The target is a protein from Bacilli that contains the N-terminal domain of a PadR transcription regulator. Its site is mostly helical and mixes aliphatic and aromatic patches with polar and charged side chains.

Target sequence: MIKLLVLAILNVKPMSGYDIKSLLEISDTQRWAGVLPGSIYNALRKLERDGYIEIESLEANGNRQKAIYKITESGRKYQIELVKECLTADKIHYPTQLYTGLSFVDQLPLQEAMDDLKKNKEQLEMEYDMLSKGMDSKKKSMGNHIPELTQIIFEHMFETVRSQIELIDKTLTILSRQKDES

The starting design, a 68-residue minibinder that meets the site with two helices: MSHLGNYSEEPLEEVLDLLLSLIKEVKEKIDNSEGMSEEEKIRAQGSYTFLQFLQFNYDVAVLRAESQ

Predicted complex (target, then binder):
Amino acid sequence: MIKLLVLAILNVKPMSGYDIKSLLEISDTQRWAGVLPGSIYNALRKLERDGYIEIESLEANGNRQKAIYKITESGRKYQIELVKECLTADKIHYPTQLYTGLSFVDQLPLQEAMDDLKKNKEQLEMEYDMLSKGMDSKKKSMGNHIPELTQIIFEHMFETVRSQIELIDKTLTILSRQKDES
Amino acid sequence: MSHLGNYSEEPLEEVLDLLLSLIKEVKEKIDNSEGMSEEEKIRAQGSYTFLQFLQFNYDVAVLRAESQ
Repeated sequence: MIKLLVLAILNVKPMSGYDIKSLLEISDTQRWAGVLPGSIYNALRKLERDGYIEIESLEANGNRQKAIYKITESGRKYQIELVKECLTADKIHYPTQLYTGLSFVDQLPLQEAMDDLKKNKEQLEMEYDMLSKGMDSKKKSMGNHIPELTQIIFEHMFETVRSQIELIDKTLTILSRQKDES
Repeated sequence: MSHLGNYSEEPLEEVLDLLLSLIKEVKEKIDNSEGMSEEEKIRAQGSYTFLQFLQFNYDVAVLRAESQ
């Protein structure tokens, strides 16, 4: 994942490792890609060693030099292979922590379990609201002509959060019925 | 803008300007794509989608910071 992100950025324009790291930091890549921006320097070293990027220039920055990297033609081909790997990935990501917690929910006092699930739901509702507001802002900035592939990716992010809220709601309904019957 | 993780005000503004300039540069390539090979057009479209995704996640990250 990190190698693909580095190549994708450098395919736009040559730049320093610091600029790549900073772009990934402000874009919250840890949340949506599970990648720590600090790991990019190891990826840059490996990509350069394998000939997928090269140092285009060295710029003076006080008493230090910073390397400006550029993607090579072999790097562009490698980026395509990494994209193919993403599209043919054979694993789905489940909310496995939630599934495990729900499988053992009866080990908690009933009211405590319901309160914990309500807290989780509140966080998911905040996430849904923030994604929706972010989408509204994106539509406004792009004049309501978002490319279809971009739009369905964003819509799927909403549906993923909503689906997890629905799981919690169904669970709360079941637990609420058990509380009344006990 | 108050606080966005561990970023300082000055570096954050510079990085945002960089992101916006990259988006603008790629958009101009797409809009003026005469003389570009099909491979170059595909790369430019992919870069535009990717940078828009980065900006979207930045916008959402700002909203999260403001809600806390």

All structures and outcomes here are computed predictions, not laboratory measurements. Each step applies several binder edits to the baseline, the best design so far, so explanations involving a single edit are inferences.

## Step 1: V15I, S47N, F56G, D59L

Binder Val15 rests on target Ser22, Leu23 and Ile26, and Phe56 lies against a patch including target Leu131, Phe154 and Met157. The binder's Ser47 and Asp59 make only glancing contact. For these edits, predicted binding is higher, and the variant becomes the baseline.

Ile15 keeps the same partners, Asn47 hydrogen-bonds to target Asn11, and Leu59 leans on target Lys138. Gly56 gives up most of the ring's contacts. The new interactions may outweigh that loss, or the ring may have been crowded.

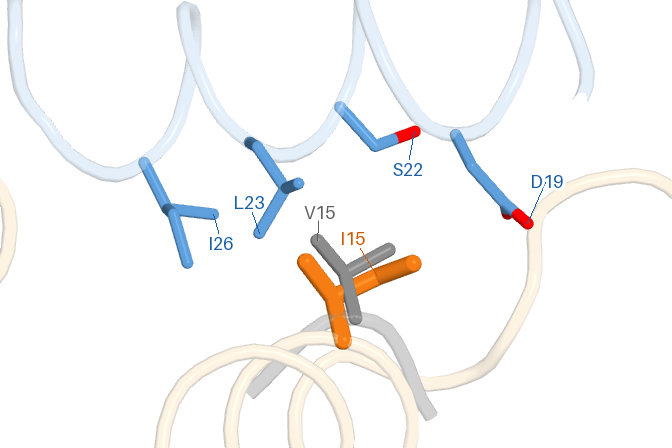
V15I, with the old side chain gray, the new one orange, and target Asp19, Ser22, Leu23 and Ile26 blue. Each close-up shows one of several predicted models, with close polar atoms joined by dashes; some don't hold up in repeat predictions, and the text doesn't count them.

## Step 2: E9Q, Y48Q, L51G, Q55I

In the binder's second helix, Tyr48 touches target Pro147, Leu51 covers target Val12, and Gln55 hydrogen-bonds to target Lys138. Binder Glu9 has no steady partner. The variant shows much poorer predicted binding.

It cannot be placed reliably on the target, so its contacts are unknown. Removing two packing groups and a hydrogen bond together is a plausible cause.

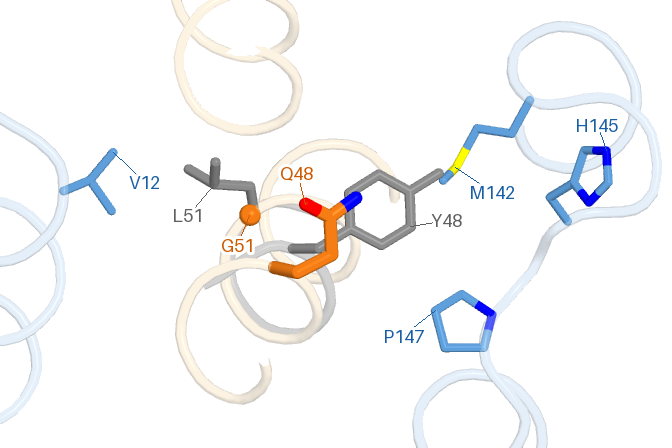
Y48Q and L51G, with target Val12, Met142 and Pro147.

## Step 3: L12M, T49Y, F53V, G56D

Binder Phe53 sits among target Trp32, Thr150, Ile153, Phe154 and Met157, while Thr49 meets target Pro147 and Thr150. Binder Leu12 and Gly56 only graze the site. The variant is predicted to perform worse than the baseline.

Met12 reaches target Ile26 and Asp56 forms a salt bridge with target Lys138. However, Val53 retains only Trp32, and Tyr49 lacks the backbone hydrogen bond to Thr150. Valine probably leaves the hydrophobic pocket underfilled.

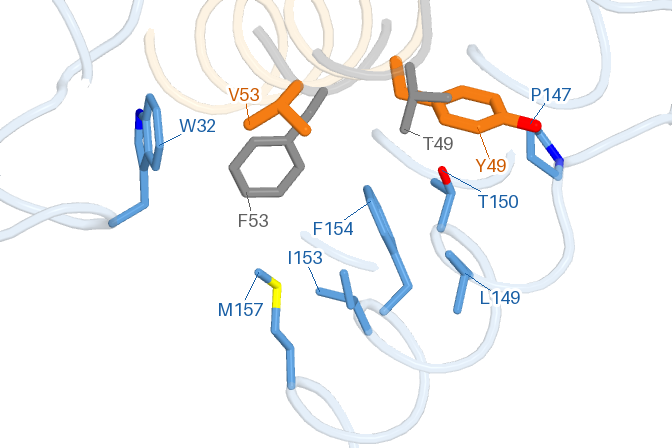
F53V and T49Y, with target Trp32, Pro147, Thr150 and Phe154.

## Step 4: L18Q, N47L, T49I, Y58G

Binder Leu18 lies on target Asp19 and Leu23, and Tyr58 on target Ile26. Binder Asn47 and Thr49 hydrogen-bond to target Asn11 and Thr150, respectively. As modelled, this variant is a far weaker binder than the baseline.

Gln18 and Gly58 scarcely reach the target, and Leu47 trades a hydrogen bond for packing, though Ile49 keeps its backbone bond. Lost hydrophobic cover likely contributes, and glycine may also loosen the helix.

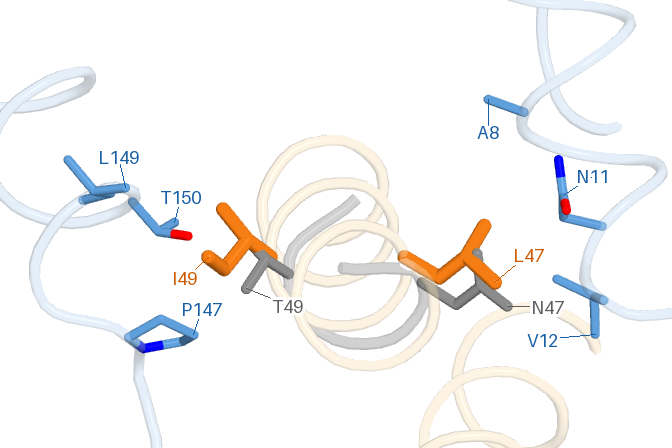
T49I and N47L, with target Ala8, Asn11, Pro147 and Thr150.

## Step 5: E10P, I15Y, L59G, S67P

Binder Ile15 contacts target Ser22, Leu23 and Ile26, and Leu59 contacts target Lys138. Binder Glu10 and Ser67 contribute little contact. The variant's predicted affinity decreases.

Tyr15 loses Leu23, and Gly59 loses Lys138. Both prolines fall within helices, where they cannot donate a backbone hydrogen bond, so helix distortion may compound the poorer packing.

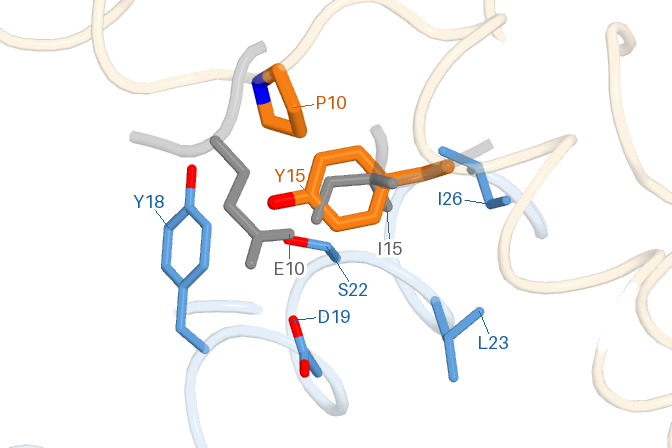
I15Y and E10P, with target Tyr18, Ser22, Leu23 and Ile26.

## Step 6: Q55D, N57G

Binder Gln55 hydrogen-bonds to target Lys138, while Asn57 fits against target Ser27, Trp32 and Phe154. For this pair, computed binding is much lower.

Asp55 makes a salt bridge with Lys138, but Gly57 hardly touches the target. The binder shifts, its Tyr58 moving from target Ile26 to Met130. Asn57 may help seat the helix, and the shorter side chain at 55 may also disturb the fit.

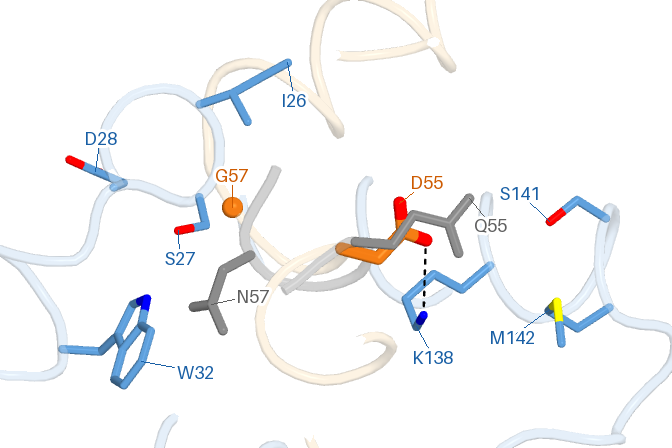
N57G and Q55D, with target Ser27, Trp32 and Lys138.

## Step 7: R43K, Q55S, G56S, L59V

Binder Arg43 touches target Asn11 and lies near the like-charged target Arg76. Binder Gln55, Gly56 and Leu59 surround target Lys138. The variant shows essentially unchanged predicted binding, and the baseline stays.

Lys43 still meets Asn11, and Ser55 still hydrogen-bonds to Lys138. Ser56 and Val59 settle on target Phe154 and Gly134, perhaps offsetting contacts lost at binder Thr49 and Gln52.

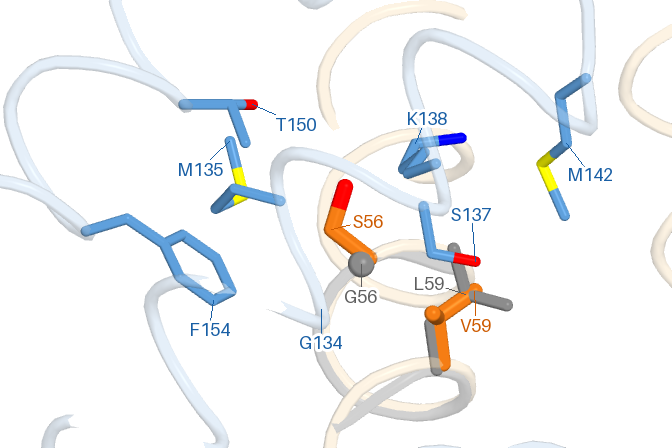
L59V and G56S, with target Gly134, Lys138 and Phe154.

## Step 8: L12V, R43E, Q52L, N57M

Binder Gln52 hydrogen-bonds to target Lys138, and Asn57 adjoins target Trp32. Binder Arg43 sits near target Arg76, and Leu12 brushes target Ile26. In the prediction, this variant performs worse than the baseline.

Glu43 gains a salt bridge with Arg76 and Met57 adds target Met157, but Leu52 retains only the backbone hydrogen bond and Val12 has no steady contact. Losing the glutamine amide, or crowding position 57, may cost more than those gains return.

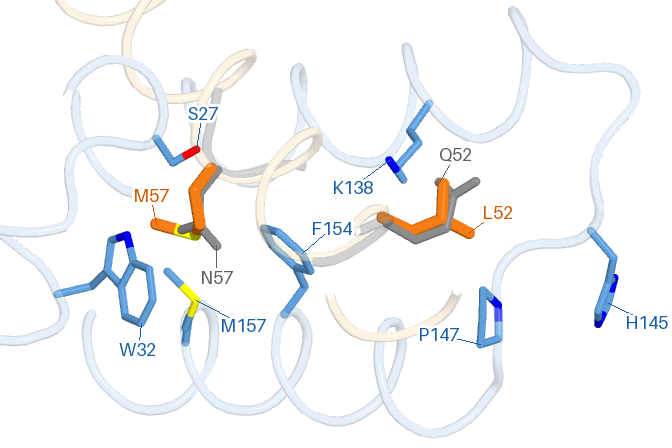
Q52L and N57M, with target Trp32, Lys138, Pro147 and Met157.

## Step 9: H3R, E10S, F53V, N57W

Binder Phe53 and Asn57 share target Trp32 and Phe154, whereas binder His3 and Glu10 have no stable partners. This variant is predicted to be a much weaker binder than the baseline.

Trp57 adds target Thr29, but Val53 holds only target Thr150, and the other two positions remain free. A large ring one turn along the helix apparently cannot stand in for Phe53.

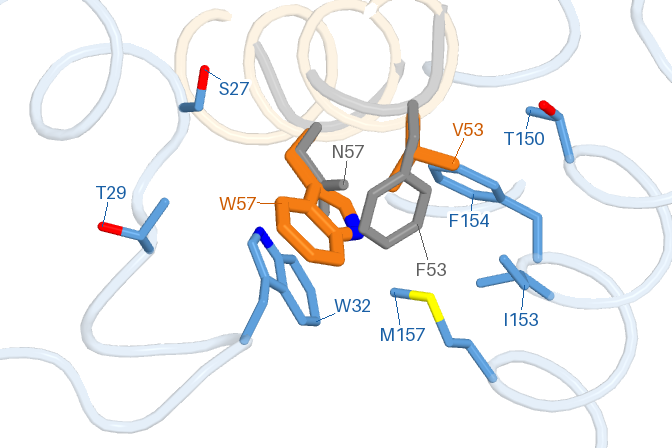
N57W and F53V, with target Thr29, Trp32, Thr150 and Phe154.

## Step 10: Q52H, N57G

Binder Gln52 engages target Lys138, Met142 and Pro147, and Asn57 meets target Ser27, Trp32 and Phe154. The variant's modelled affinity decreases.

His52 preserves the hydrogen bonds and adds target Thr150, while Gly57 only skims its neighbours. The missing side chain at 57 is the likelier cause.

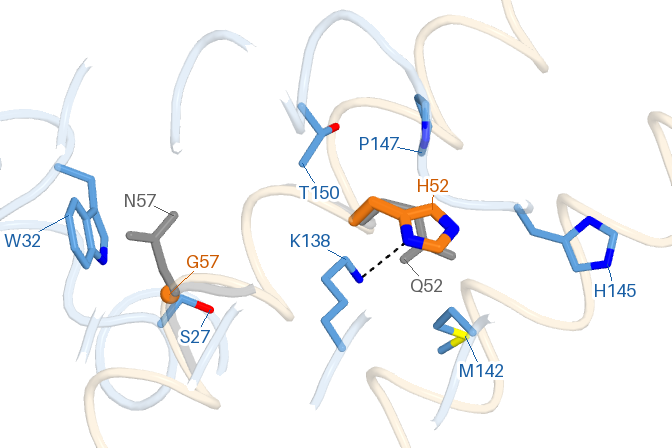
Q52H and N57G, with target Ser27, Trp32, Lys138 and Thr150.

## Step 11: L19I, F53H

Binder Leu19 touches target Leu23, and Phe53 fills the pocket beside target Trp32 and Phe154. For these edits, expected binding is far lower.

Ile19 keeps Leu23. His53 hydrogen-bonds to target Thr150 but loses the rest of the pocket, and the binder changes position. Histidine is probably too polar for these surroundings, despite being aromatic.

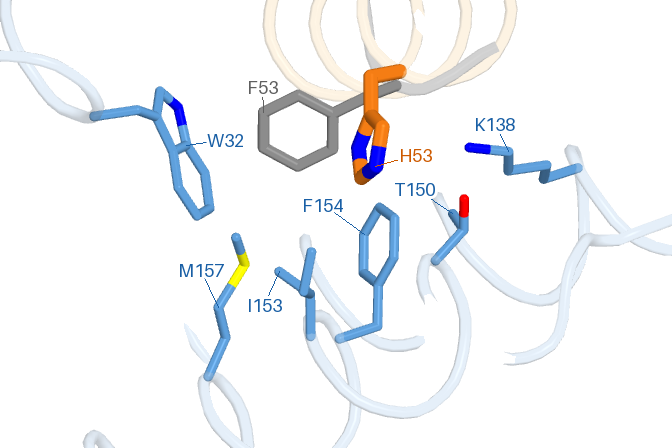
F53H, with target Trp32, Thr150, Ile153, Phe154 and Met157.

## Step 12: E9D, E25R, N47I, V60A

Binder Glu25 forms a salt bridge with target Lys13, Asn47 hydrogen-bonds to target Asn11, and Val60 covers target Met130 and Leu131. Binder Glu9 is unengaged. The variant shows much poorer computed binding.

Arg25 bonds to the backbone of target Val12 but puts a positive charge beside Lys13. Ile47 loses the hydrogen bond, and Ala60 loses Met130. These costs likely add up.

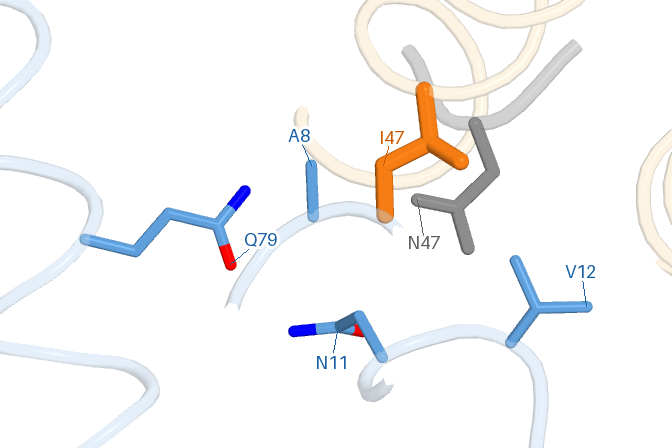
N47I, with target Ala8, Asn11, Val12 and Gln79.

## Step 13: N57T, V60A

Binder Asn57 lies against target Ser27, Trp32 and Phe154, and Val60 against target Met130 and Leu131. The variant is predicted to perform worse than the baseline.

Thr57 keeps its partners and adds hydrogen bonds to Trp32 and the Ser27 backbone, while Ala60 again loses Met130. Reduced packing, or threonine's modest helix preference, may outweigh the new bonds.

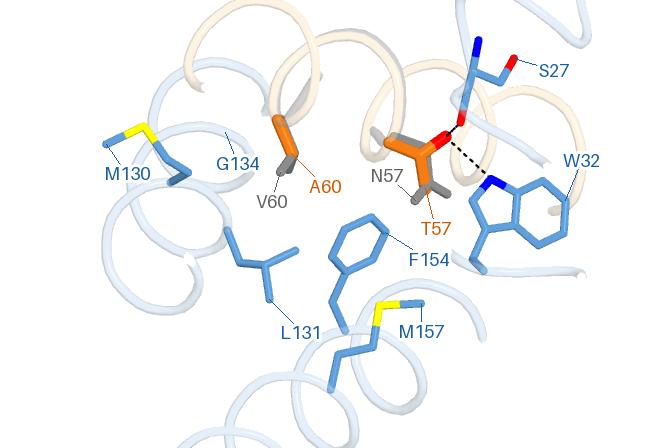
N57T and V60A, with target Ser27, Trp32, Met130 and Leu131.

## Step 14: P11E, L63A

Binder Pro11, in the first helix, has no steady contact, and Leu63 rests on target Lys133. This variant is a stronger predicted binder than the baseline and replaces it.

Glu11 and Ala63 touch the target only lightly, so their own contacts do not explain the gain. Elsewhere, binder Leu4 now meets target Ile26, and binder Tyr7 hydrogen-bonds to target Glu25. Removing the proline may let the binder's N-terminal loop settle there.

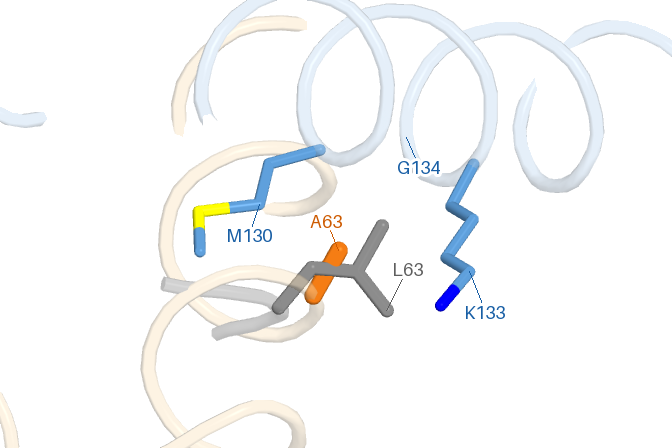
L63A, with target Met130, Lys133 and Gly134.

## Step 15: L4I, Y48F, F50L, V60S

Binder Leu4 touches target Ile26, and Tyr48 target Pro147. Binder Phe50 spans target Leu5, Ala8 and Ile9, while Val60 covers target Met130, Leu131 and Gly134. The variant's predicted affinity decreases sharply.

Ile4 merely grazes Ile26, Phe48 disengages, Leu50 loses Leu5, and Ser60 keeps only Gly134. Thinner packing at several patches probably accounts for the drop.

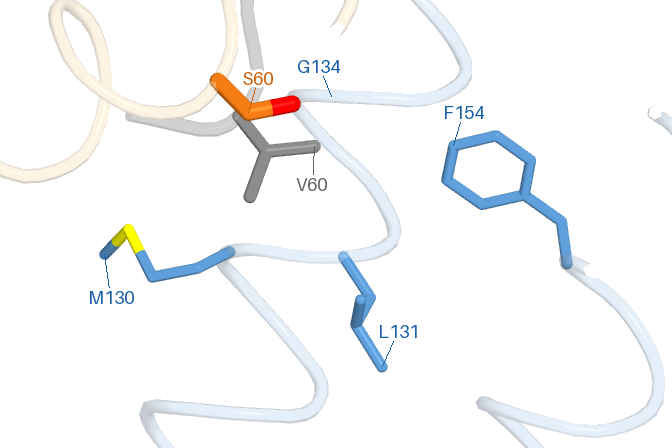
V60S, with target Met130, Leu131, Gly134 and Phe154.

## The resulting design

The best design comes from step 14. It carries V15I, S47N, F56G and D59L together with P11E and L63A, and is predicted to bind better than the start, with a confidently modelled interface.

Final sequence: MSHLGNYSEEELEEILDLLLSLIKEVKEKIDNSEGMSEEEKIRAQGNYTFLQFLQGNYLVAVARAESQ

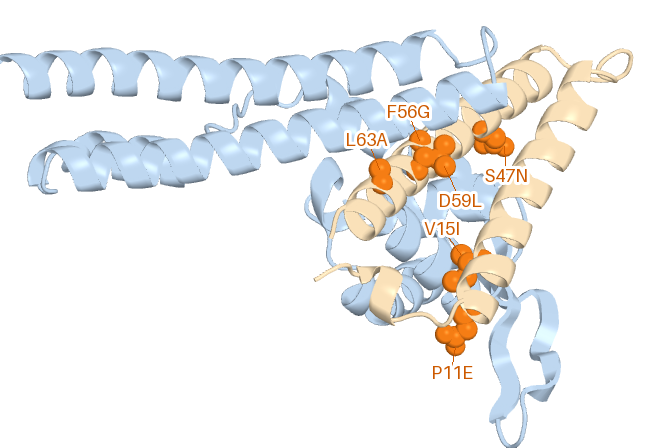
The final complex, with the target pale blue, the binder pale orange, and side chains that differ from the start as orange spheres.

## What this target wants

No edit is tested alone, so these preferences are inferred. The predictions most clearly favor phenylalanine at binder position 53, beside target Trp32 and Phe154, and asparagine at 57. Every variant replacing either fares worse. Around them, they favor hydrophobic packing from binder Ile15, Leu18, Tyr48, Phe50, Leu51, Tyr58 and Val60.

The favored polar pairs are binder Glu25 with target Lys13, binder Asn47 with target Asn11, and hydrogen-bonding side chains at binder 52 and 55 with target Lys138. Small residues are accommodated at binder 56 and 63, and glutamate may suit 11 better than proline.

The predictions disfavor a small or polar residue at 53, shrinking 60, glycine at 51, 57 or 58, and new prolines in the helices. They also argue against giving up established contacts for an extra salt bridge or hydrogen bond.